Designing a minibinder for a ComEA family protein

The target is a ComEA family DNA-binding protein from Echinimonas agarilytica, or possibly one domain of it.

Target sequence: MSQPTIAAEPAPSETSVITNKVNINMANAEVIADLLYGIGLKKAEAIVNYRDAHGDFTSIDQLTEVKGVGSALVERNRNFIEI

Starting binder, 64 residues: PTVRETLEMVYARHDLVSLVYNATARRLRAEGASDAAIARVHEAADRADDFFDEIERRLEELLQ

Co-folded model of the target and the binder:
């Protein structure tokens, strides 16, 4: 195989590496608070509680259904959020 | 500066403060600090978040 001269076998999953995005359906409140701007632990817990009560988010914009999470906050973080 | 410019400066400050608290909590965890010490950082971050939210809300109302 030609892999010995190329260090990286392409890892099939970037999800094993924390990059610049957080999966809002998988992350716990502490990870959400640590990785998103303007979202402290209290808001992060509200996000997780909403998800637990209503099911996984199907769009990033649905985050605005969470009390204290407005559209401006979502837009500032949009590039750091995945579903 | 304009109201819009002021609001954008406030957003940038909010995000910077959030970054600082996030980095502080991560450093304390890496150093093996107690859960109580880390919780105090999160509590301070939540208070800062509330402060910025209030300012942002008032400025956003002026742009309506």
């Amino acid at each position: 195989m030609s892999q010995p001269t190329i260090a990286a076998e392409p890892a099939p999953s970037e999800t094993s590496v924390i990059t610049n995005k957080v999966n809002i359906n998988m992350a716990n409140a502490e990870v959400i608070a640590d990785l998103l701007y303007g979202i402290g632990l209290k808001k992060a817990e509200a996000i997780v509680n909403y998800r637990d009560a209503h099911g996984d988010f199907t769009s990033i914009d649905q985050l605005t259904e969470v009390k204290g999470v407005g559209s401006a906050l979502v837009e500032r973080n949009r590039n750091f959020i995945e579903i | 500066p304009t109201v819009r410019e002021t609001l954008e400066m406030v957003y940038a400050r909010h995000d910077l403060v959030s970054l600082v608290y996030n980095a502080t909590a991560r450093r304390l965890r890496a150093e093996g600090a107690s859960d109580a010490a880390i919780a105090r950082v999160h509590e301070a971050a939540d208070r800062a978040d509330d402060f910025f939210d209030e300012i942002e809300r008032r400025l956003e109302e002026l742009l309506q």

The site centres on the target's loop from L36 to G40. Helical residues surround it: E30, A33, D34 and L35 before it, L41, K42 and K43 after it, and A72 and R76 further along the chain. The binder meets this surface with two helices.

All structures and outcomes here are computed, and none has been confirmed by experiment. Each mutant makes one replacement in the best design so far and is compared with that design.

1. Binder N22, on helix 1, hydrogen-bonds to the backbone of target A33 and lies against D34. How does the N22->Q mutant compare with the starting design in affinity? Prediction: It outperforms it by a wide margin. Q22 hydrogen-bonds to the backbone of target A33, D34 and L36 and rests against D34 and Y37, while binder D49 gains contact with target G38. The extra methylene probably lets the amide reach more backbone groups. This mutant becomes the best design so far.

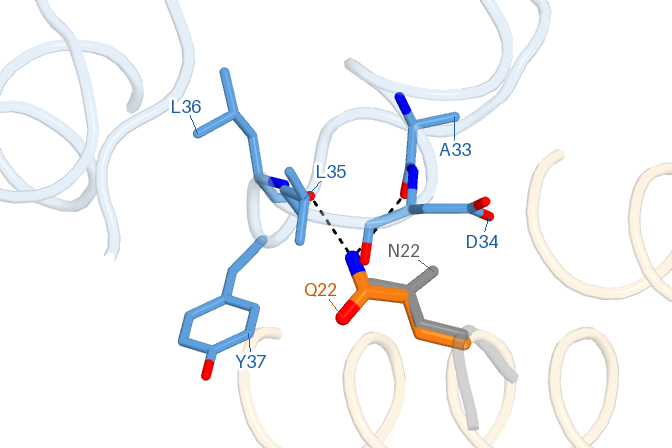
N22->Q beside target A33, D34, L35, L36 and Y37, with the old side chain in gray, the new one in orange and target residues in blue. Dashes in these pictures mark polar contacts in a single prediction; the text goes by what most predictions agree on, which may be fewer bonds.

2. Binder Y11, on helix 1, rests against target A72 and R76. Would Y11->L help or hurt the interaction? Prediction: Hurt, badly. The mutant has no reliably modelled position on the target. Leucine is shorter and lacks both ring and hydroxyl, so it may cover this patch poorly.

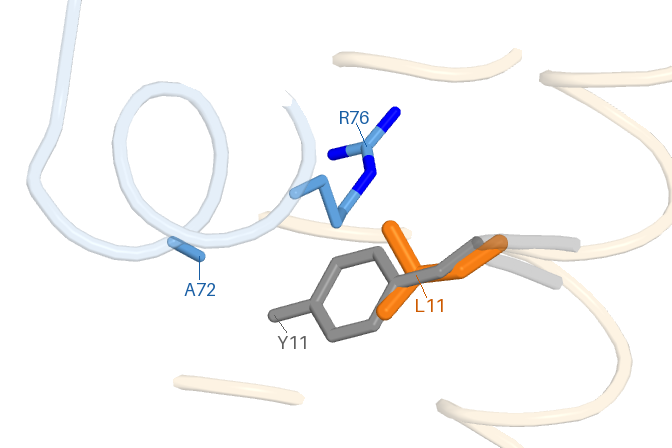
Y11->L overlaid on the earlier design's pose, with target A72 and R76.

3. Binder S18, on helix 1, touches target Y37 and hydrogen-bonds to the backbone of G38. Is the S18->T mutant a weaker or stronger partner? Prediction: Much weaker, it appears. No dependable complex emerges. Threonine keeps a hydroxyl, but its added methyl may crowd the loop or turn that hydroxyl away from it.

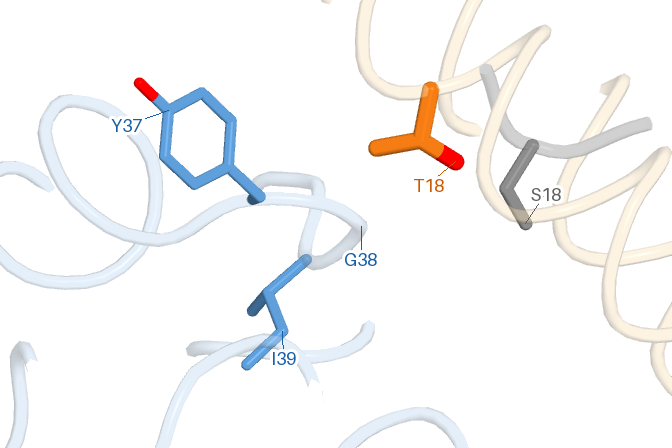
S18->T near target Y37, G38 and I39.

4. What does Y11->F, at the binder's contact with target A72 and R76, do to affinity? Prediction: Lowers it sharply. The binder's placement becomes uncertain. Only the hydroxyl is removed, which suggests that it matters, although Y11 shows no hydrogen bond to the target that would explain why.

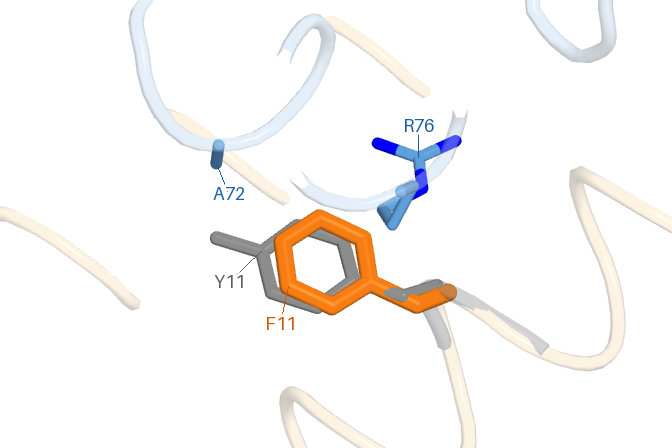
Y11->F superimposed on the earlier design's pose, beside target A72 and R76.

5. In the best design so far, binder D49 on helix 2 touches target G38 and hydrogen-bonds to the backbone of G40. How does D49->S affect the favourability of binding? Prediction: It goes down steeply. The model finds no convincing arrangement for the pair. A backbone NH is a good partner for a carboxylate, and serine, shorter and uncharged, is probably a poor substitute.

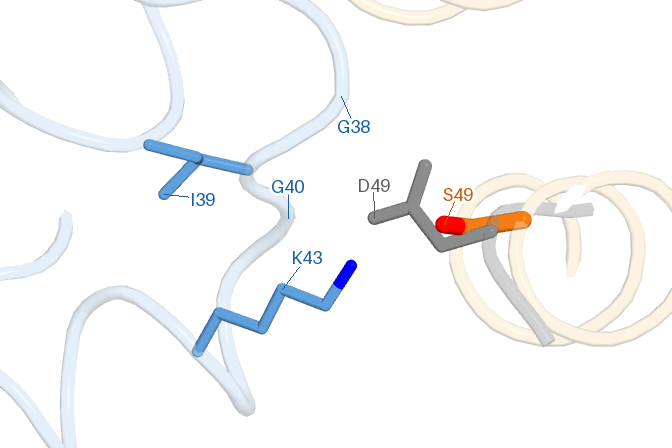
D49->S with target G38, I39, G40 and K43.

6. Binder D46, on helix 2, hydrogen-bonds to the backbone of target L41 and K42 and lies against K42. How does the D46->F mutant compare with the best design so far? Prediction: It falls far short. Its position on the target is unresolved. Backbone NH groups at the start of a helix welcome a negatively charged acceptor, and a phenyl ring presumably leaves them unsatisfied.

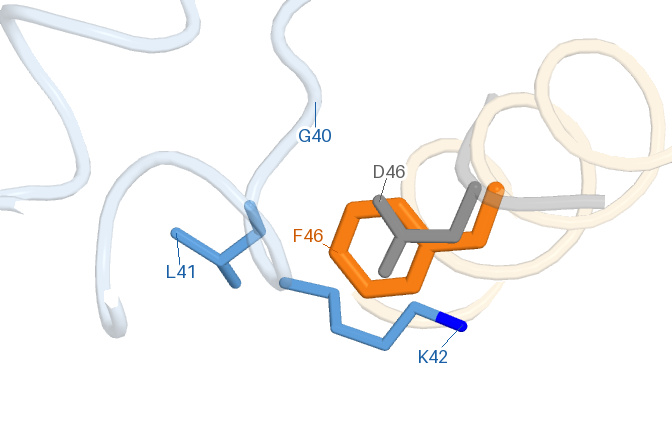
D46->F laid onto the earlier design's pose, with target G40, L41 and K42.

7. Would D46->L, at the same binder contact with target L41 and K42, help or hurt? Prediction: Hurt, and considerably. No trustworthy complex is found. Leucine is branched much like aspartate but has neither charge nor acceptor atoms, so a similar shape seems insufficient.

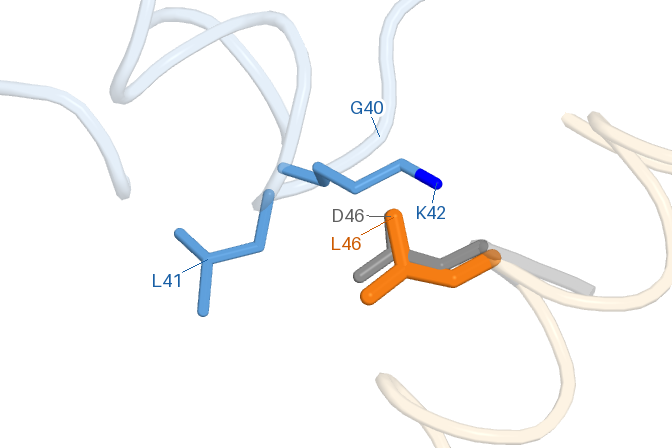
D46->L overlaid on the earlier design's pose, near target G40, L41 and K42.

8. Binder H14, on helix 1, rests on target G38 and hydrogen-bonds to R76 in the best design so far. Is the H14->D mutant a weaker or stronger partner? Prediction: Far weaker, it appears. The model cannot place it with confidence. An acid near arginine might look attractive, but aspartate is shorter and may lose the ring's fit against G38.

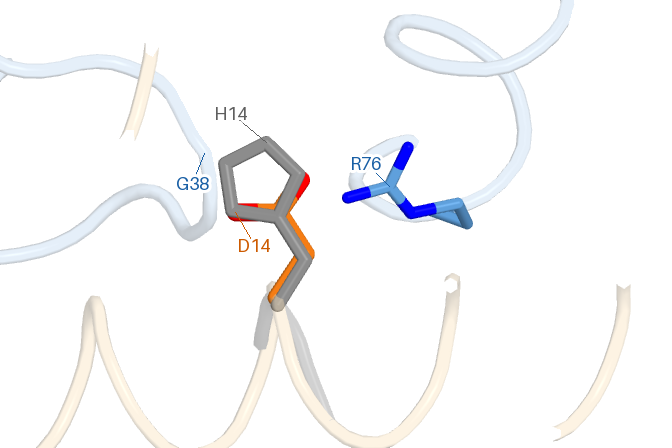
H14->D superimposed on the earlier design's pose, with target G38 and R76.

9. Binder S18 contacts target Y37 and the backbone of G38. What does S18->G do to affinity? Prediction: Lowers it greatly. No well-defined complex results. Glycine removes the hydroxyl and tends to loosen helices. Taken with threonine, this suggests that the position needs a hydroxyl on a very small side chain.

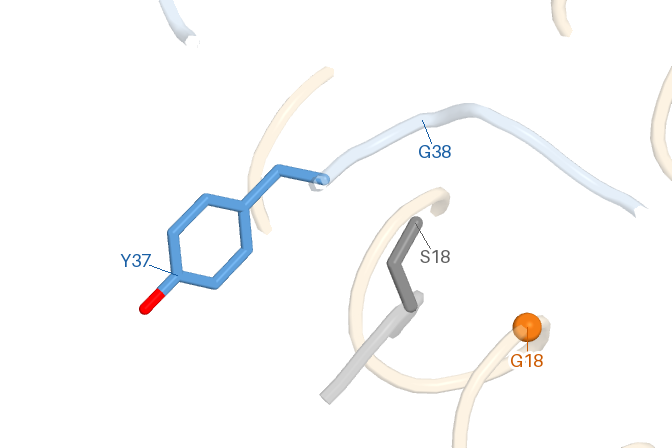
S18->G beside target Y37 and G38.

10. How is binding affected by D49->N, where the binder meets target G38 and the backbone of G40? Prediction: It becomes much less favourable. The docking is again uncertain. Asparagine keeps aspartate's size and, like serine, is neutral, so the negative charge is probably important here, close to target K43.

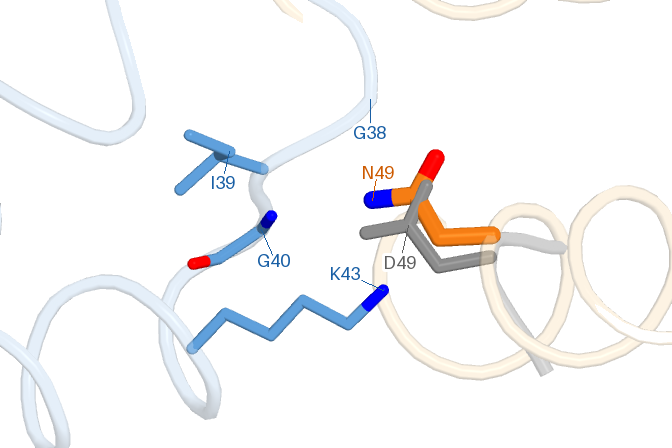
D49->N among target G38, I39, G40 and K43.

11. Binder D15, on helix 1, lies against target Y37 and forms a salt bridge with R76. How does the D15->N mutant compare with the best design so far? Prediction: It trails by a long way. No reliable binding arrangement appears. A neutral amide cannot form the salt bridge, which is the likely cost.

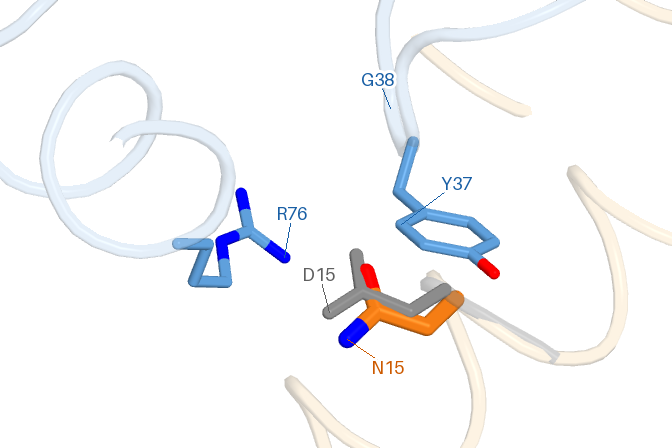
D15->N with target Y37, G38 and R76.

12. Would D46->V help or hurt at the binder's hydrogen bonds to the backbone of target L41 and K42? Prediction: Hurt, severely. The mutant has no clear position on the target. Valine fares like the larger leucine and phenylalanine, which points to lost aspartate chemistry more than to excess bulk.

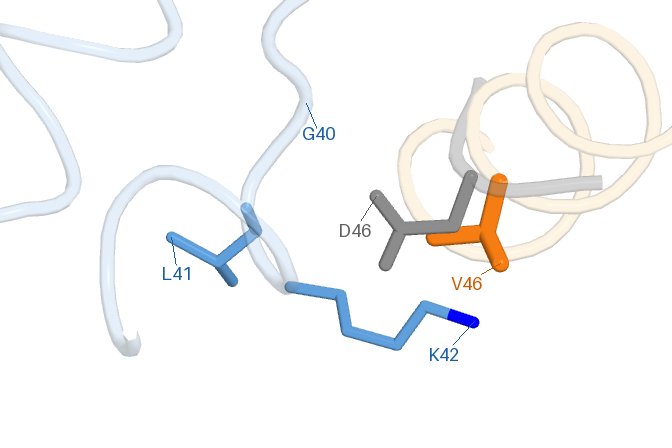
D46->V laid onto the earlier design's pose, beside target G40, L41 and K42.

13. Binder Q22 hydrogen-bonds to the backbone of target A33, D34 and L36 and touches D34 and Y37. Is the Q22->L mutant a weaker or stronger partner? Prediction: Much weaker, it appears. The complex is no longer modelled with confidence. Leucine could offer packing, but it has no donor for the backbone carbonyls, which probably need a polar partner.

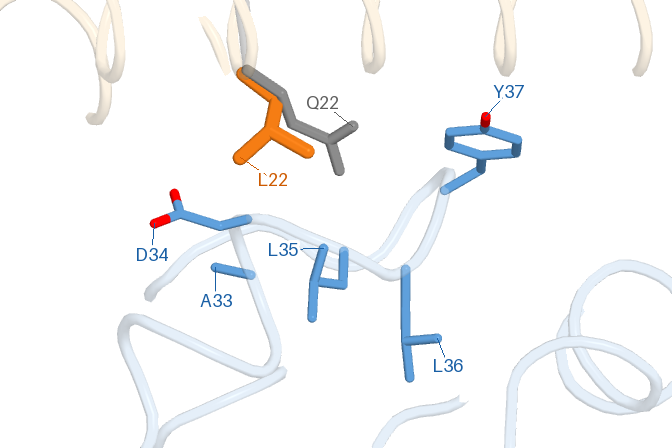
Q22->L overlaid on the earlier design's pose, with target A33, D34, L35, L36 and Y37.

14. Binder D15 pairs with target R76 and touches Y37. What does D15->Y do to affinity? Prediction: Lowers it drastically. No credible placement is found. Tyrosine can stack against arginine or another ring, yet like asparagine it gives up the charge, and its bulk may add crowding.

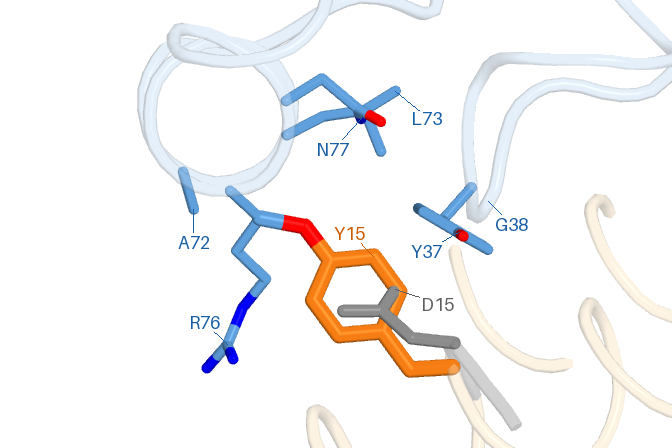
D15->Y near target Y37, G38, A72, L73, R76 and N77.

15. How does Y11->R, where the binder covers target A72 and R76, affect the favourability of binding? Prediction: It drops a long way. The binder's position is left in doubt. Repulsion from R76 may contribute, but neutral leucine and phenylalanine also lose heavily, so tyrosine's combination of ring and hydroxyl seems to be what suits this spot.

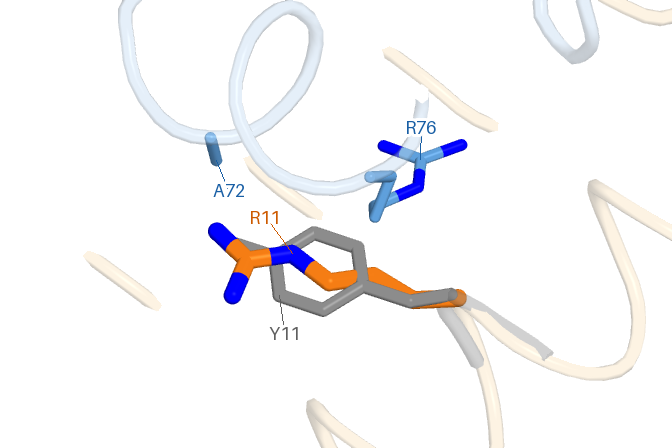
Y11->R superimposed on the earlier design's pose, with target A72 and R76.

16. Binder A25, on helix 1, makes no consistent contact with the target. How does the A25->K mutant compare with the best design so far? Prediction: It outperforms it. K25 forms a salt bridge with target D34. Binder Q22 also gains contact with target L35, and binder H42 now touches and hydrogen-bonds to target E30. Lysine probably helps by reaching an acidic patch that alanine cannot. This mutant, carrying both Q22 and K25, becomes the best design so far.

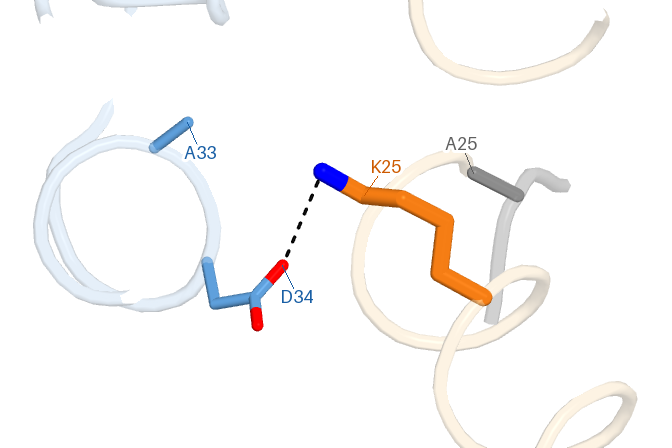
A25->K beside target A33 and D34.

17. Binder D46 still hydrogen-bonds to the backbone of target L41 and K42 and lies against K42. Would D46->N help or hurt? Prediction: Hurt, by a large margin. N46 keeps all these contacts, so they alone do not explain the loss. All four replacements here remove the negative charge, which likely strengthens the hydrogen bonds and complements the nearby lysines of the target.

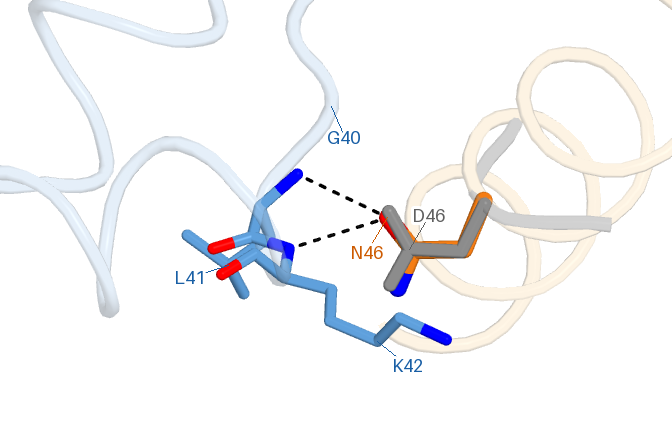
D46->N with target G40, L41 and K42.

18. Binder L19, on helix 1, rests against target Y37. Is the L19->I mutant a weaker or stronger partner? Prediction: Apparently neither. I19 meets Y37 too, suggesting that either hydrophobic shape can serve against the ring. The best design so far keeps L19.

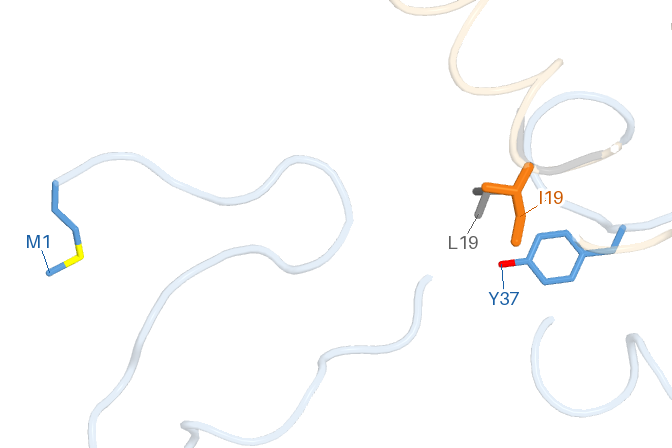
L19->I with target M1 and Y37.

19. Binder Q22 hydrogen-bonds to the backbone of target A33, D34 and L36 and touches D34, L35 and Y37. What does Q22->K do to affinity? Prediction: Leaves it about unchanged. K22 touches the same three residues, but its hydrogen bond goes to the backbone of L35, and binder H42 no longer packs against target E30. Lysine shares glutamine's long reach and ability to donate hydrogen bonds, which may explain why both do better here than asparagine or leucine. Q22 stays.

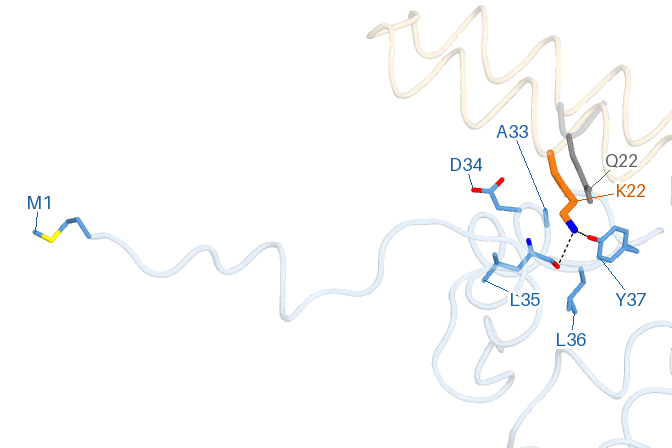
Q22->K with target M1, A33, D34, L35, L36 and Y37.

The best design overall carries N22->Q and A25->K. It is predicted to bind far better than the starting design, and its interface is modelled with confidence.

Final binder: PTVRETLEMVYARHDLVSLVYQATKRRLRAEGASDAAIARVHEAADRADDFFDEIERRLEELLQ

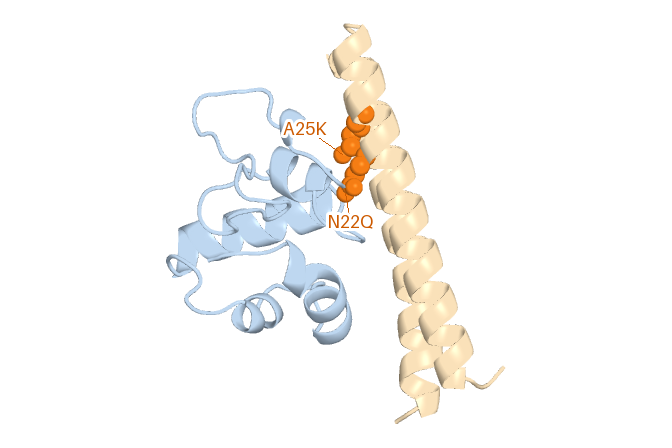
The final complex, with the target in pale blue, the binder in pale orange and the side chains that differ from the start as orange spheres.

What does this target want from a binder? The predictions favour polar side chains matched to the exposed backbone in and around its loop. On the binder, that means a long hydrogen-bond donor at 22, glutamine or lysine, a small serine at 18 for target G38, and aspartates at 46 and 49 for the backbone from target G40 to K42.

Around this core, the predictions favour complementary charges: binder K25 for target D34, and binder D15 for target R76. Binder R29 also pairs with target E30 and D34, and binder D50 and D53 with target K42 and K43, though these positions are untested. The preferred packing comes from binder Y11 over target A72 and R76, binder H14 against target G38, and leucine or isoleucine at binder position 19 against target Y37.

The predictions argue against neutralising the binder's aspartates at 15, 46 or 49 and against putting hydrophobic groups in place of its backbone hydrogen bonds. Even the modest-looking Y11->F and S18->T carry large predicted costs.